# Fitting a helical minibinder to a GRAM domain

The site on the GRAM domain-containing protein of Paenibacillus pini posed a mixed chemical problem. Its strands and loops presented hydrophobic side chains, exposed backbone and charged groups close together. A binder had to cover the nonpolar surface without burying polar groups that lacked partners.

Target sequence: MQMKTTGEILLTKPANLFRGMEAVGGKLKITGDRVIFNATRLNVQRDSLEIPMSDIQEVERRNTLRIVPNGITIKLRSGKEYRFVIKDRDQVIELIHNKIGK

Starting minibinder, 68 residues: QDLMELLDDPEAIAKMGFTEFDRRFKDWVKRARRENRIEKLSRQELRLLAQVFYNMFMDAMEEVLEAQ

Predicted starting complex, target first:
């Protein structure tokens, strides 16, 4: 099997990723086969987060702390969860669902 | 106008500037405490809330500066 490592970026949105006790600001990007988050601005270099669409079991609306709007949770088949705050979350959810909702 | 609504408007945030944004965020927290929405949050959760708000402010400023 041959691996394709680059897909066209279909969507880029400003986002915060919750990592432990930190909210990391950056950009969330969606390709045909991945969700990618890159931390931005004057941050120390950090590994990017890449989630293959095939690893995603579910994406749902979930406001972190009940008062932070535009929250989503990406649930992986492994049981791992990633929580984001992201602009235009319905557009993001719809796109991910199209890629995973076989 | 509620600060949460302004976070979706980069131009309004840019006009406000950091000093006024910081003042409004602090006022927003005080109102949320009076309404019992934040008193249920831990210190760490309050720190996360602040991080999200300031990250969003910085993202809004970047968008406005990049549009010039």
């Amino acid at each position: 099997m041959q691996m394709k490592t680059t897909g066209e970026i279909l969507l880029t949105k400003p986002a915060n990723l919750f990592r432990g006790m930190e909210a990391v600001g950056g950009k969330l990007k969606i390709t045909g086969d991945r969700v990618i988050f890159n931390a931005t601005r004057l941050n120390v270099q950090r590994d990017s987060l890449e989630i293959p669409m095939s690893d995603i079991q579910e994406v749902e609306r979930r406001n972190t702390l009940r008062i932070v709007p535009n929250g989503i949770t990406i649930k992986l088949r492994s049981g791992k969860e990633y929580r984001f705050v992201i602009k235009d979350r319905d557009q993001v959810i719809e796109l991910i669902h199209n890629k995973i909702g076989k | 106008q509620d600060l949460m609504e302004l976070l979706d408007d980069p131009e309004a945030i840019a006009k406000m500037g950091f000093t006024e944004f910081d003042r409004r965020f602090k006022d927003w927290v005080k109102r949320a405490r009076r309404e019992n929405r934040i008193e249920k949050l831990s210190r760490q959760e309050l720190r996360l809330l602040a991080q999200v708000f300031y990250n969003m402010f910085m993202d809004a400023m970047e968008e406005v500066l990049e549009a010039q």

All structures were predicted, and each outcome reflects a computed assessment of the interface rather than a measurement. Each variant was made from, and compared with, the best binder so far, called the reference.

## 1. M4I and L48H

Binder Met4, in helix 1, touched target Pro69, while Leu48, in helix 4, lay against target Phe18, Met21, Glu22 and Ala23. With M4I and L48H, the variant underperformed in silico and was dropped. No reliable pose emerged. Polar histidine may have suited the patch less well than leucine, but the changes were not separated.

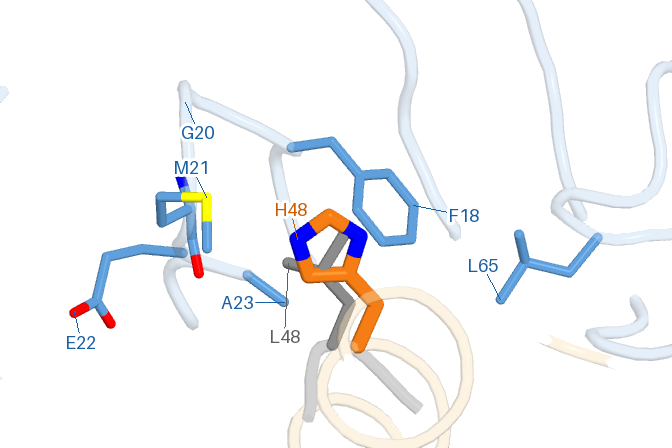
L48H near target Phe18, Gly20 to Ala23 and Leu65, with the old side chain gray, the new one orange and target residues blue. Here and below, any dashes link polar atoms that lie close in one sampled model; only those that persist from model to model count as bonds in the text.

## 2. M58R and L65A

Both changes lay in helix 4, where Met58 grazed target Arg41 and the binder's own Leu65 had no steady partner. The pair was predicted to be tolerated, with no gain, and was not kept. Arg58 sat near the like-charged target Arg41, which lost its salt bridges to binder Asp59 and Glu62. New hydrogen bonds from Asp59 to target Gly26 and Thr40 may have compensated.

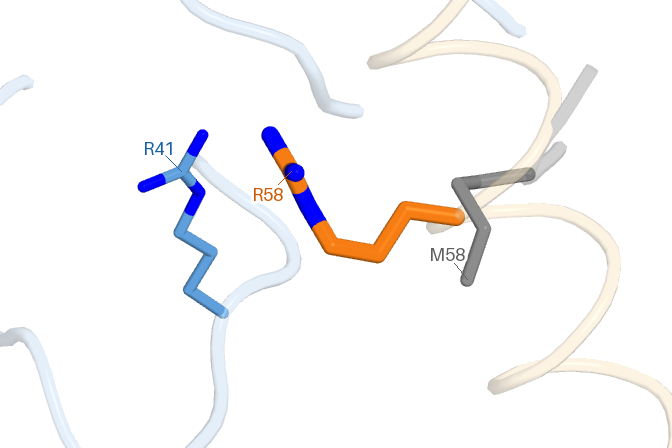
M58R beside target Arg41.

## 3. D8E and R37N

Two binder loop residues, Asp8 and Arg37, lightly brushed target Lys87 and Ile67, respectively. The modelled interface improved with D8E and R37N, and this variant became the reference. Glu8 packed against target Lys87, perhaps through its longer reach, while Asn37 made no steady contact. Nearby, binder Ala32 and Asn36 met target Ile67, and binder Ile38 shifted to target Arg66. Either change could have been responsible.

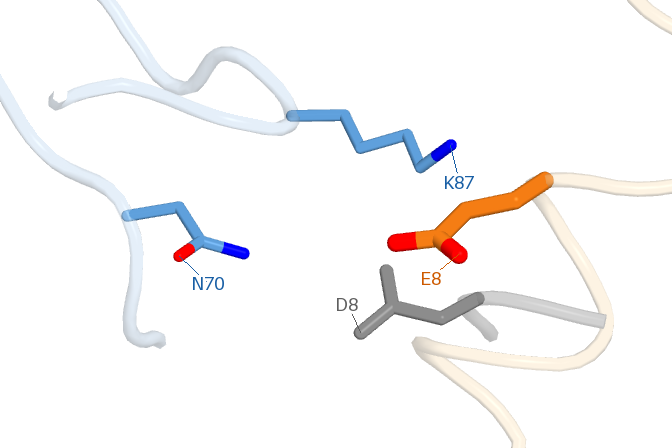
D8E with target Asn70 and Lys87.

## 4. E8D

This change shortened binder Glu8, which rested on target Lys87, back to aspartate. Computed binding stayed about level, so the reference stood. Asp8 still reached Lys87, although near the negative target Asp88, and binder Glu63 gained a salt bridge to target Lys27. The extra length of glutamate was apparently dispensable.

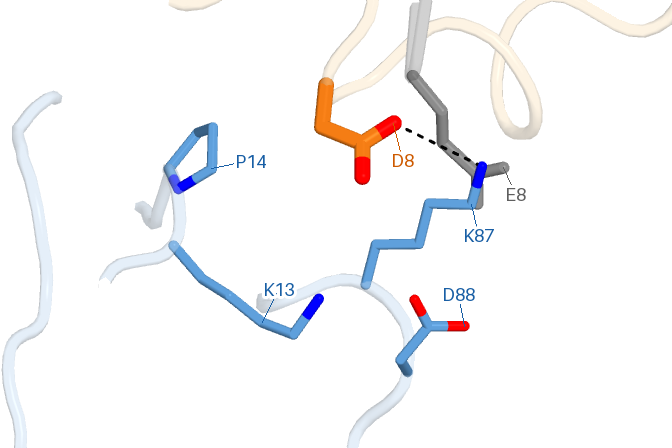
E8D among target Lys13, Pro14, Lys87 and Asp88.

## 5. A32Q and I38L

Binder Ala32, in helix 3, contacted target Ile67, and loop residue Ile38 contacted target Arg66. The calculation disfavored replacing them, and both were retained. Leu38 moved onto Ile67, which Gln32 scarcely reached, and the salt bridge from binder Glu45 to target Arg66 disappeared. Either the larger polar glutamine or the altered branching of leucine may have disturbed the fit.

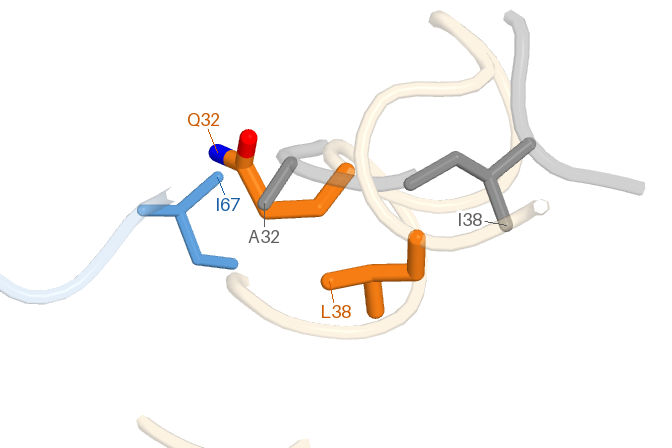
A32Q and I38L around target Ile67, with the old binder laid onto the new pose.

## 6. E8D and E62F

Binder Glu8 lay against target Lys87, and Glu62, in helix 4, only skimmed target Thr40. The double change outperformed the reference in silico and was carried forward. Asp8 touched target Pro14 and formed a salt bridge with Lys87, which also gained a backbone hydrogen bond from binder Glu5. Because E8D alone had been neutral, the gain probably required Phe62. Its contact with Thr40 remained marginal, however, and did not explain the result.

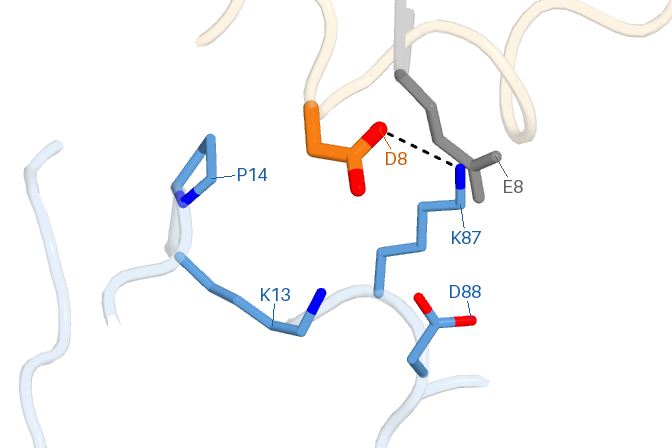
E8D with target Lys13, Pro14, Lys87 and Asp88.

## 7. E45R and E63Y

In helix 4, Glu45 and Glu63 formed salt bridges with target Arg66 and Lys27, respectively. Computed binding went down sharply when both were replaced, and the variant was discarded. Arg45 lay against target Leu65, while Tyr63 found no steady partner. Losing both charge pairs, and adding a positive charge by a basic loop, was the likely cost.

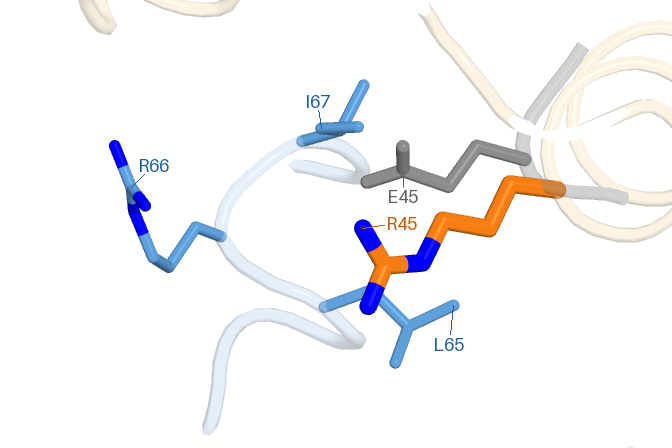
E45R near target Leu65, Arg66 and Ile67.

## 8. Q44M and E45M

Methionine replaced two helix 4 neighbors: Gln44, which touched target Met21, and Glu45, the partner of target Arg66. The changes were predicted to be severely damaging and were not kept. The complex could not be modelled with confidence, although removal of the Glu45 charge was again a plausible cause.

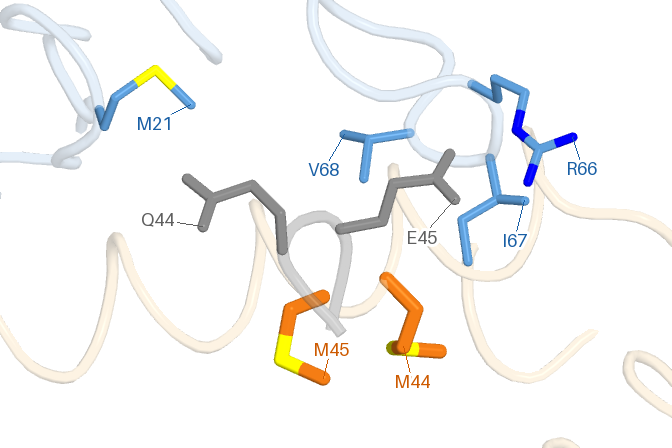
Q44M and E45M laid onto the earlier design's pose, with target Met21, Arg66, Ile67 and Val68.

## 9. L41E and R47I

Binder loop residue Leu41 rested on target Ile67, and Arg47, in helix 4, hydrogen-bonded to the backbone of target Met21. With these changes the modelled interface deteriorated, leaving the reference in place. Neither new side chain held a steady contact, and binder Glu45 lost its salt bridge. Each replacement seemed mismatched, since glutamate is a poor hydrophobic partner and an isoleucine side chain cannot donate a hydrogen bond.

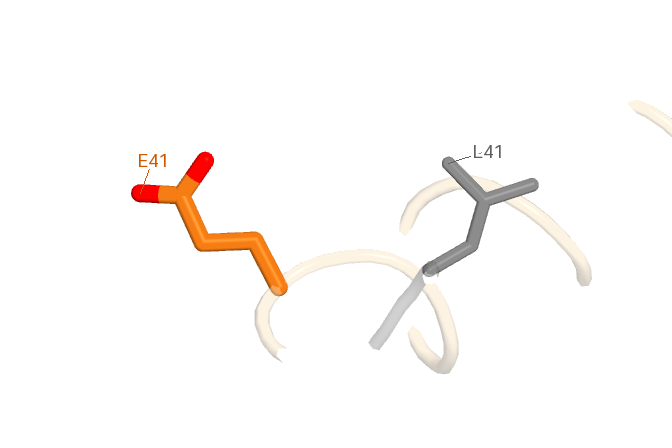
L41E, with the old binder laid onto the new pose and no target residue close enough to draw.

## 10. L7Y

Leu7, in helix 1, made only glancing contact with target Pro14. Tyrosine was favored by the calculation and entered the reference. It packed against target Pro14, Ala15, Val85 and Lys87 and hydrogen-bonded to the Ala15 and Asn16 backbone and the Asn16 side chain. The larger ring probably filled space that leucine had left open.

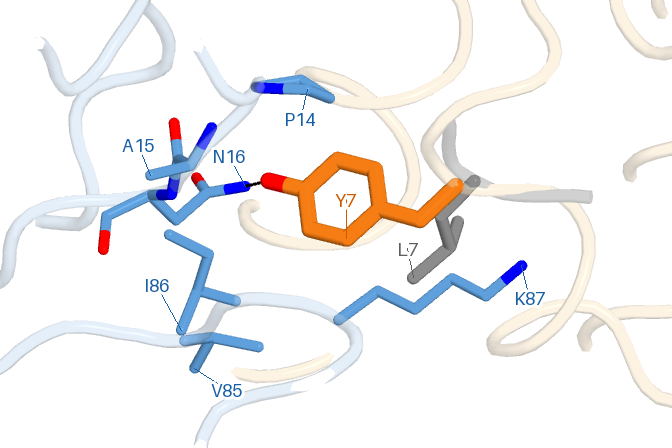
L7Y among target Pro14 to Asn16 and Val85 to Lys87.

## 11. Y54D and N55W

In helix 4, Tyr54 had no steady contact, whereas Asn55 lay over target Gly25 and hydrogen-bonded to target Asn16 and the Ala23 backbone. This variant underperformed badly in silico and was set aside. Asp54 also lacked a partner. Trp55 covered target Pro14, Gly25 and Gly26 and bonded to Thr40, but the asparagine's hydrogen bonds were gone. Their loss may explain the decline, though Y54D could have contributed.

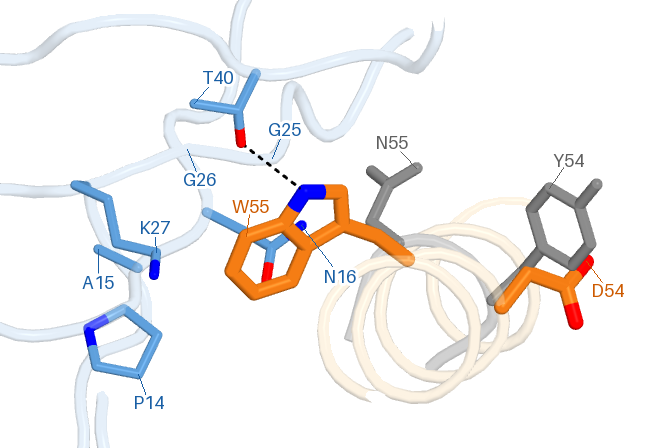
N55W and Y54D with target Pro14 to Asn16, Gly25 to Lys27 and Thr40.

## 12. Y7W and L48R

Binder Tyr7 combined ring packing with hydrogen bonds to target Ala15 and Asn16, while binder Leu48 touched target Phe18, Glu22, Ala23 and Leu65. Together, Y7W and L48R were predicted to be advantageous, giving a new reference. Trp7 lost the hydrogen bonds but extended the packing to target Ile86. Arg48 kept contact with Phe18 and Leu65 and bonded to the backbone of target Gly20, Met21 and Glu22. Its nonpolar stem and hydrogen-donating tip plausibly suited this mixed surface, but neither change could be credited alone.

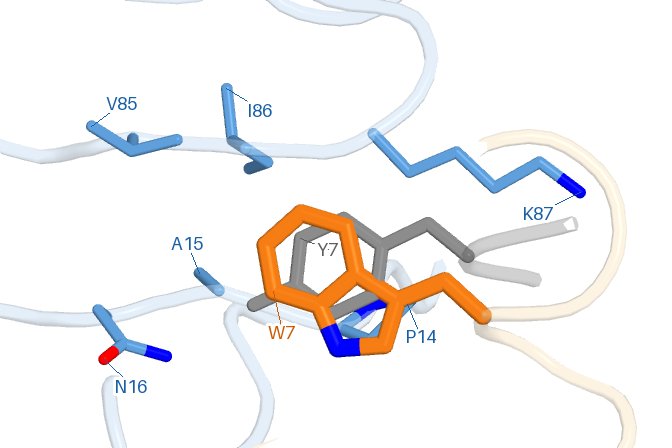
Y7W among target Pro14 to Asn16 and Val85 to Lys87.

## 13. N55Y

Binder Asn55 now hydrogen-bonded to target Asn16, Arg41 and the Ala23 backbone, still lying over Gly25. Tyrosine was strongly disfavored by the calculation, and asparagine stayed. No dependable pose was obtained. Taken with the tryptophan variant, this single change suggested that the position needed a compact polar side chain.

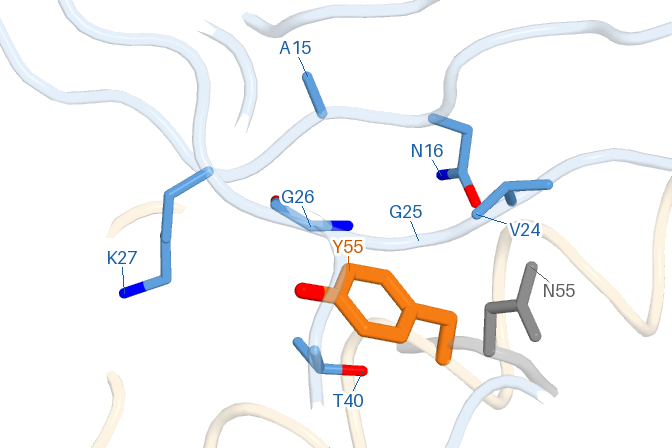
N55Y near target Ala15, Asn16, Val24 to Lys27 and Thr40.

## 14. M4L

In the reference, binder Met4 contacted target Asn70. Leucine left computed binding essentially unchanged and was not adopted. It touched target Pro69 instead, apparently an even exchange of peripheral contacts.

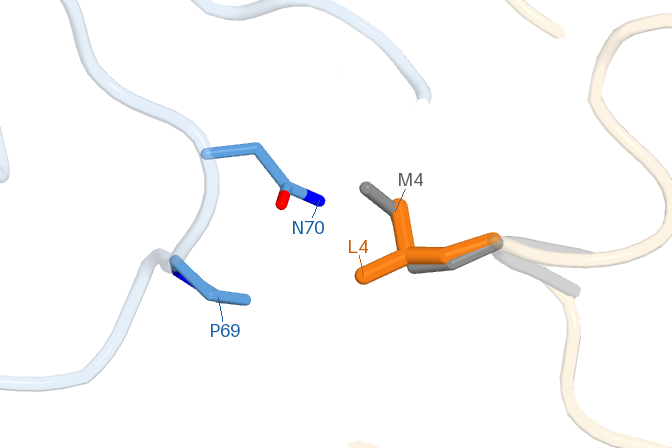
M4L beside target Pro69 and Asn70.

## 15. M4I

The same methionine, resting on target Asn70, was changed to isoleucine. This was predicted to be tolerated, without displacing the reference. Ile4 only grazed target Pro69, Asn70 and Lys87, so close packing here seemed unimportant. That cast suspicion on L48H in variant 1, although the background differed.

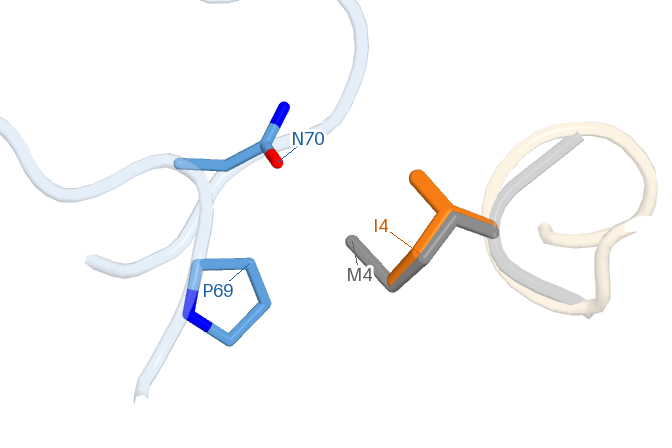
M4I beside target Pro69 and Asn70.

## 16. N36G and I38L

Asn36, in helix 3, brushed target Arg66, while binder Ile38 packed against target Arg66 and Ile67. The modelled interface deteriorated greatly, and the changes were dropped. Neither new residue held a contact, binder Leu41 left Ile67, and binder Glu45 lost its salt bridge. Glycine may have loosened the helix end, or leucine may have fitted the loop poorly.

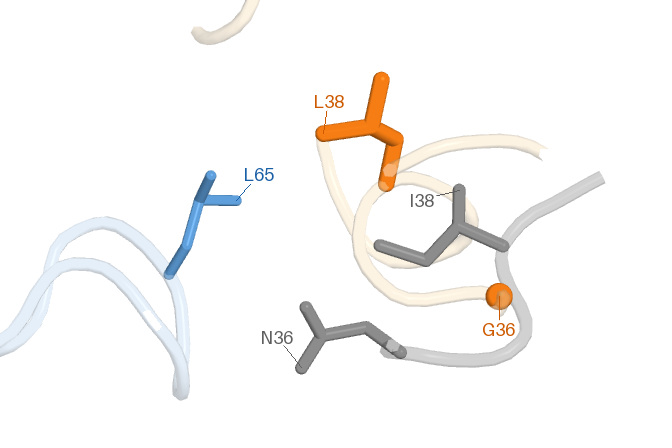
N36G and I38L with target Leu65, the old binder laid onto the new pose.

## 17. W7M and N36G

Binder Trp7 spanned target Pro14, Ala15 and Val85 to Lys87, and binder Asn36 lightly touched target Arg66. Computed binding went down steeply with these changes, so the reference remained. Met7 reached only Val85 and Lys87, and Arg66 lost its contacts with binder Ile38 and Glu45. Both the missing ring and a more flexible helix end were plausible causes, but N36G was never tested alone.

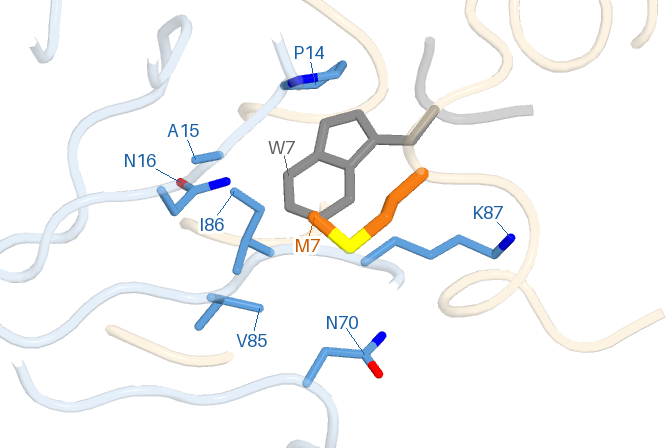
W7M with target Pro14 to Asn16, Asn70 and Val85 to Lys87.

## What the predictions favored

Variant 12 was the best design overall and far outperformed the start in silico, with a confidently predicted interface. Its net changes were L7W, R37N, L48R and E62F, position 8 having returned to aspartate.

Final sequence: QDLMELWDDPEAIAKMGFTEFDRRFKDWVKRARRENNIEKLSRQELRRLAQVFYNMFMDAMFEVLEAQ

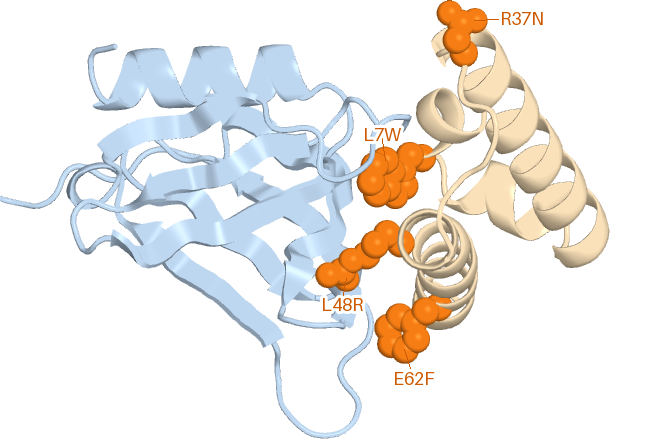
The final complex, with the target pale blue, the binder pale orange and side chains that differ from the start as orange spheres.

The predictions favored a large aromatic residue at binder position 7, covering the target strands around Pro14 and Val85, followed by an acidic residue near target Lys87. Along helix 4, they favored compact, hydrogen-bonding Asn55 and, alongside Trp7, an Arg48 that joined packing on target Phe18 to backbone hydrogen bonds. Phe62 was favored together with Asp8, for less certain reasons.

The preferred models also kept hydrophobic binder residues Ala32, Ile38 and Leu41 around target Ile67, and paired binder Glu45 and Glu63 with target Arg66 and Lys27. Binder position 4 accepted several nonpolar side chains. The clearest thing to avoid was an aromatic ring at binder position 55. Paired changes also argued against removing the Glu45 charge, charging position 41, or placing leucine at 38 or glycine at 36.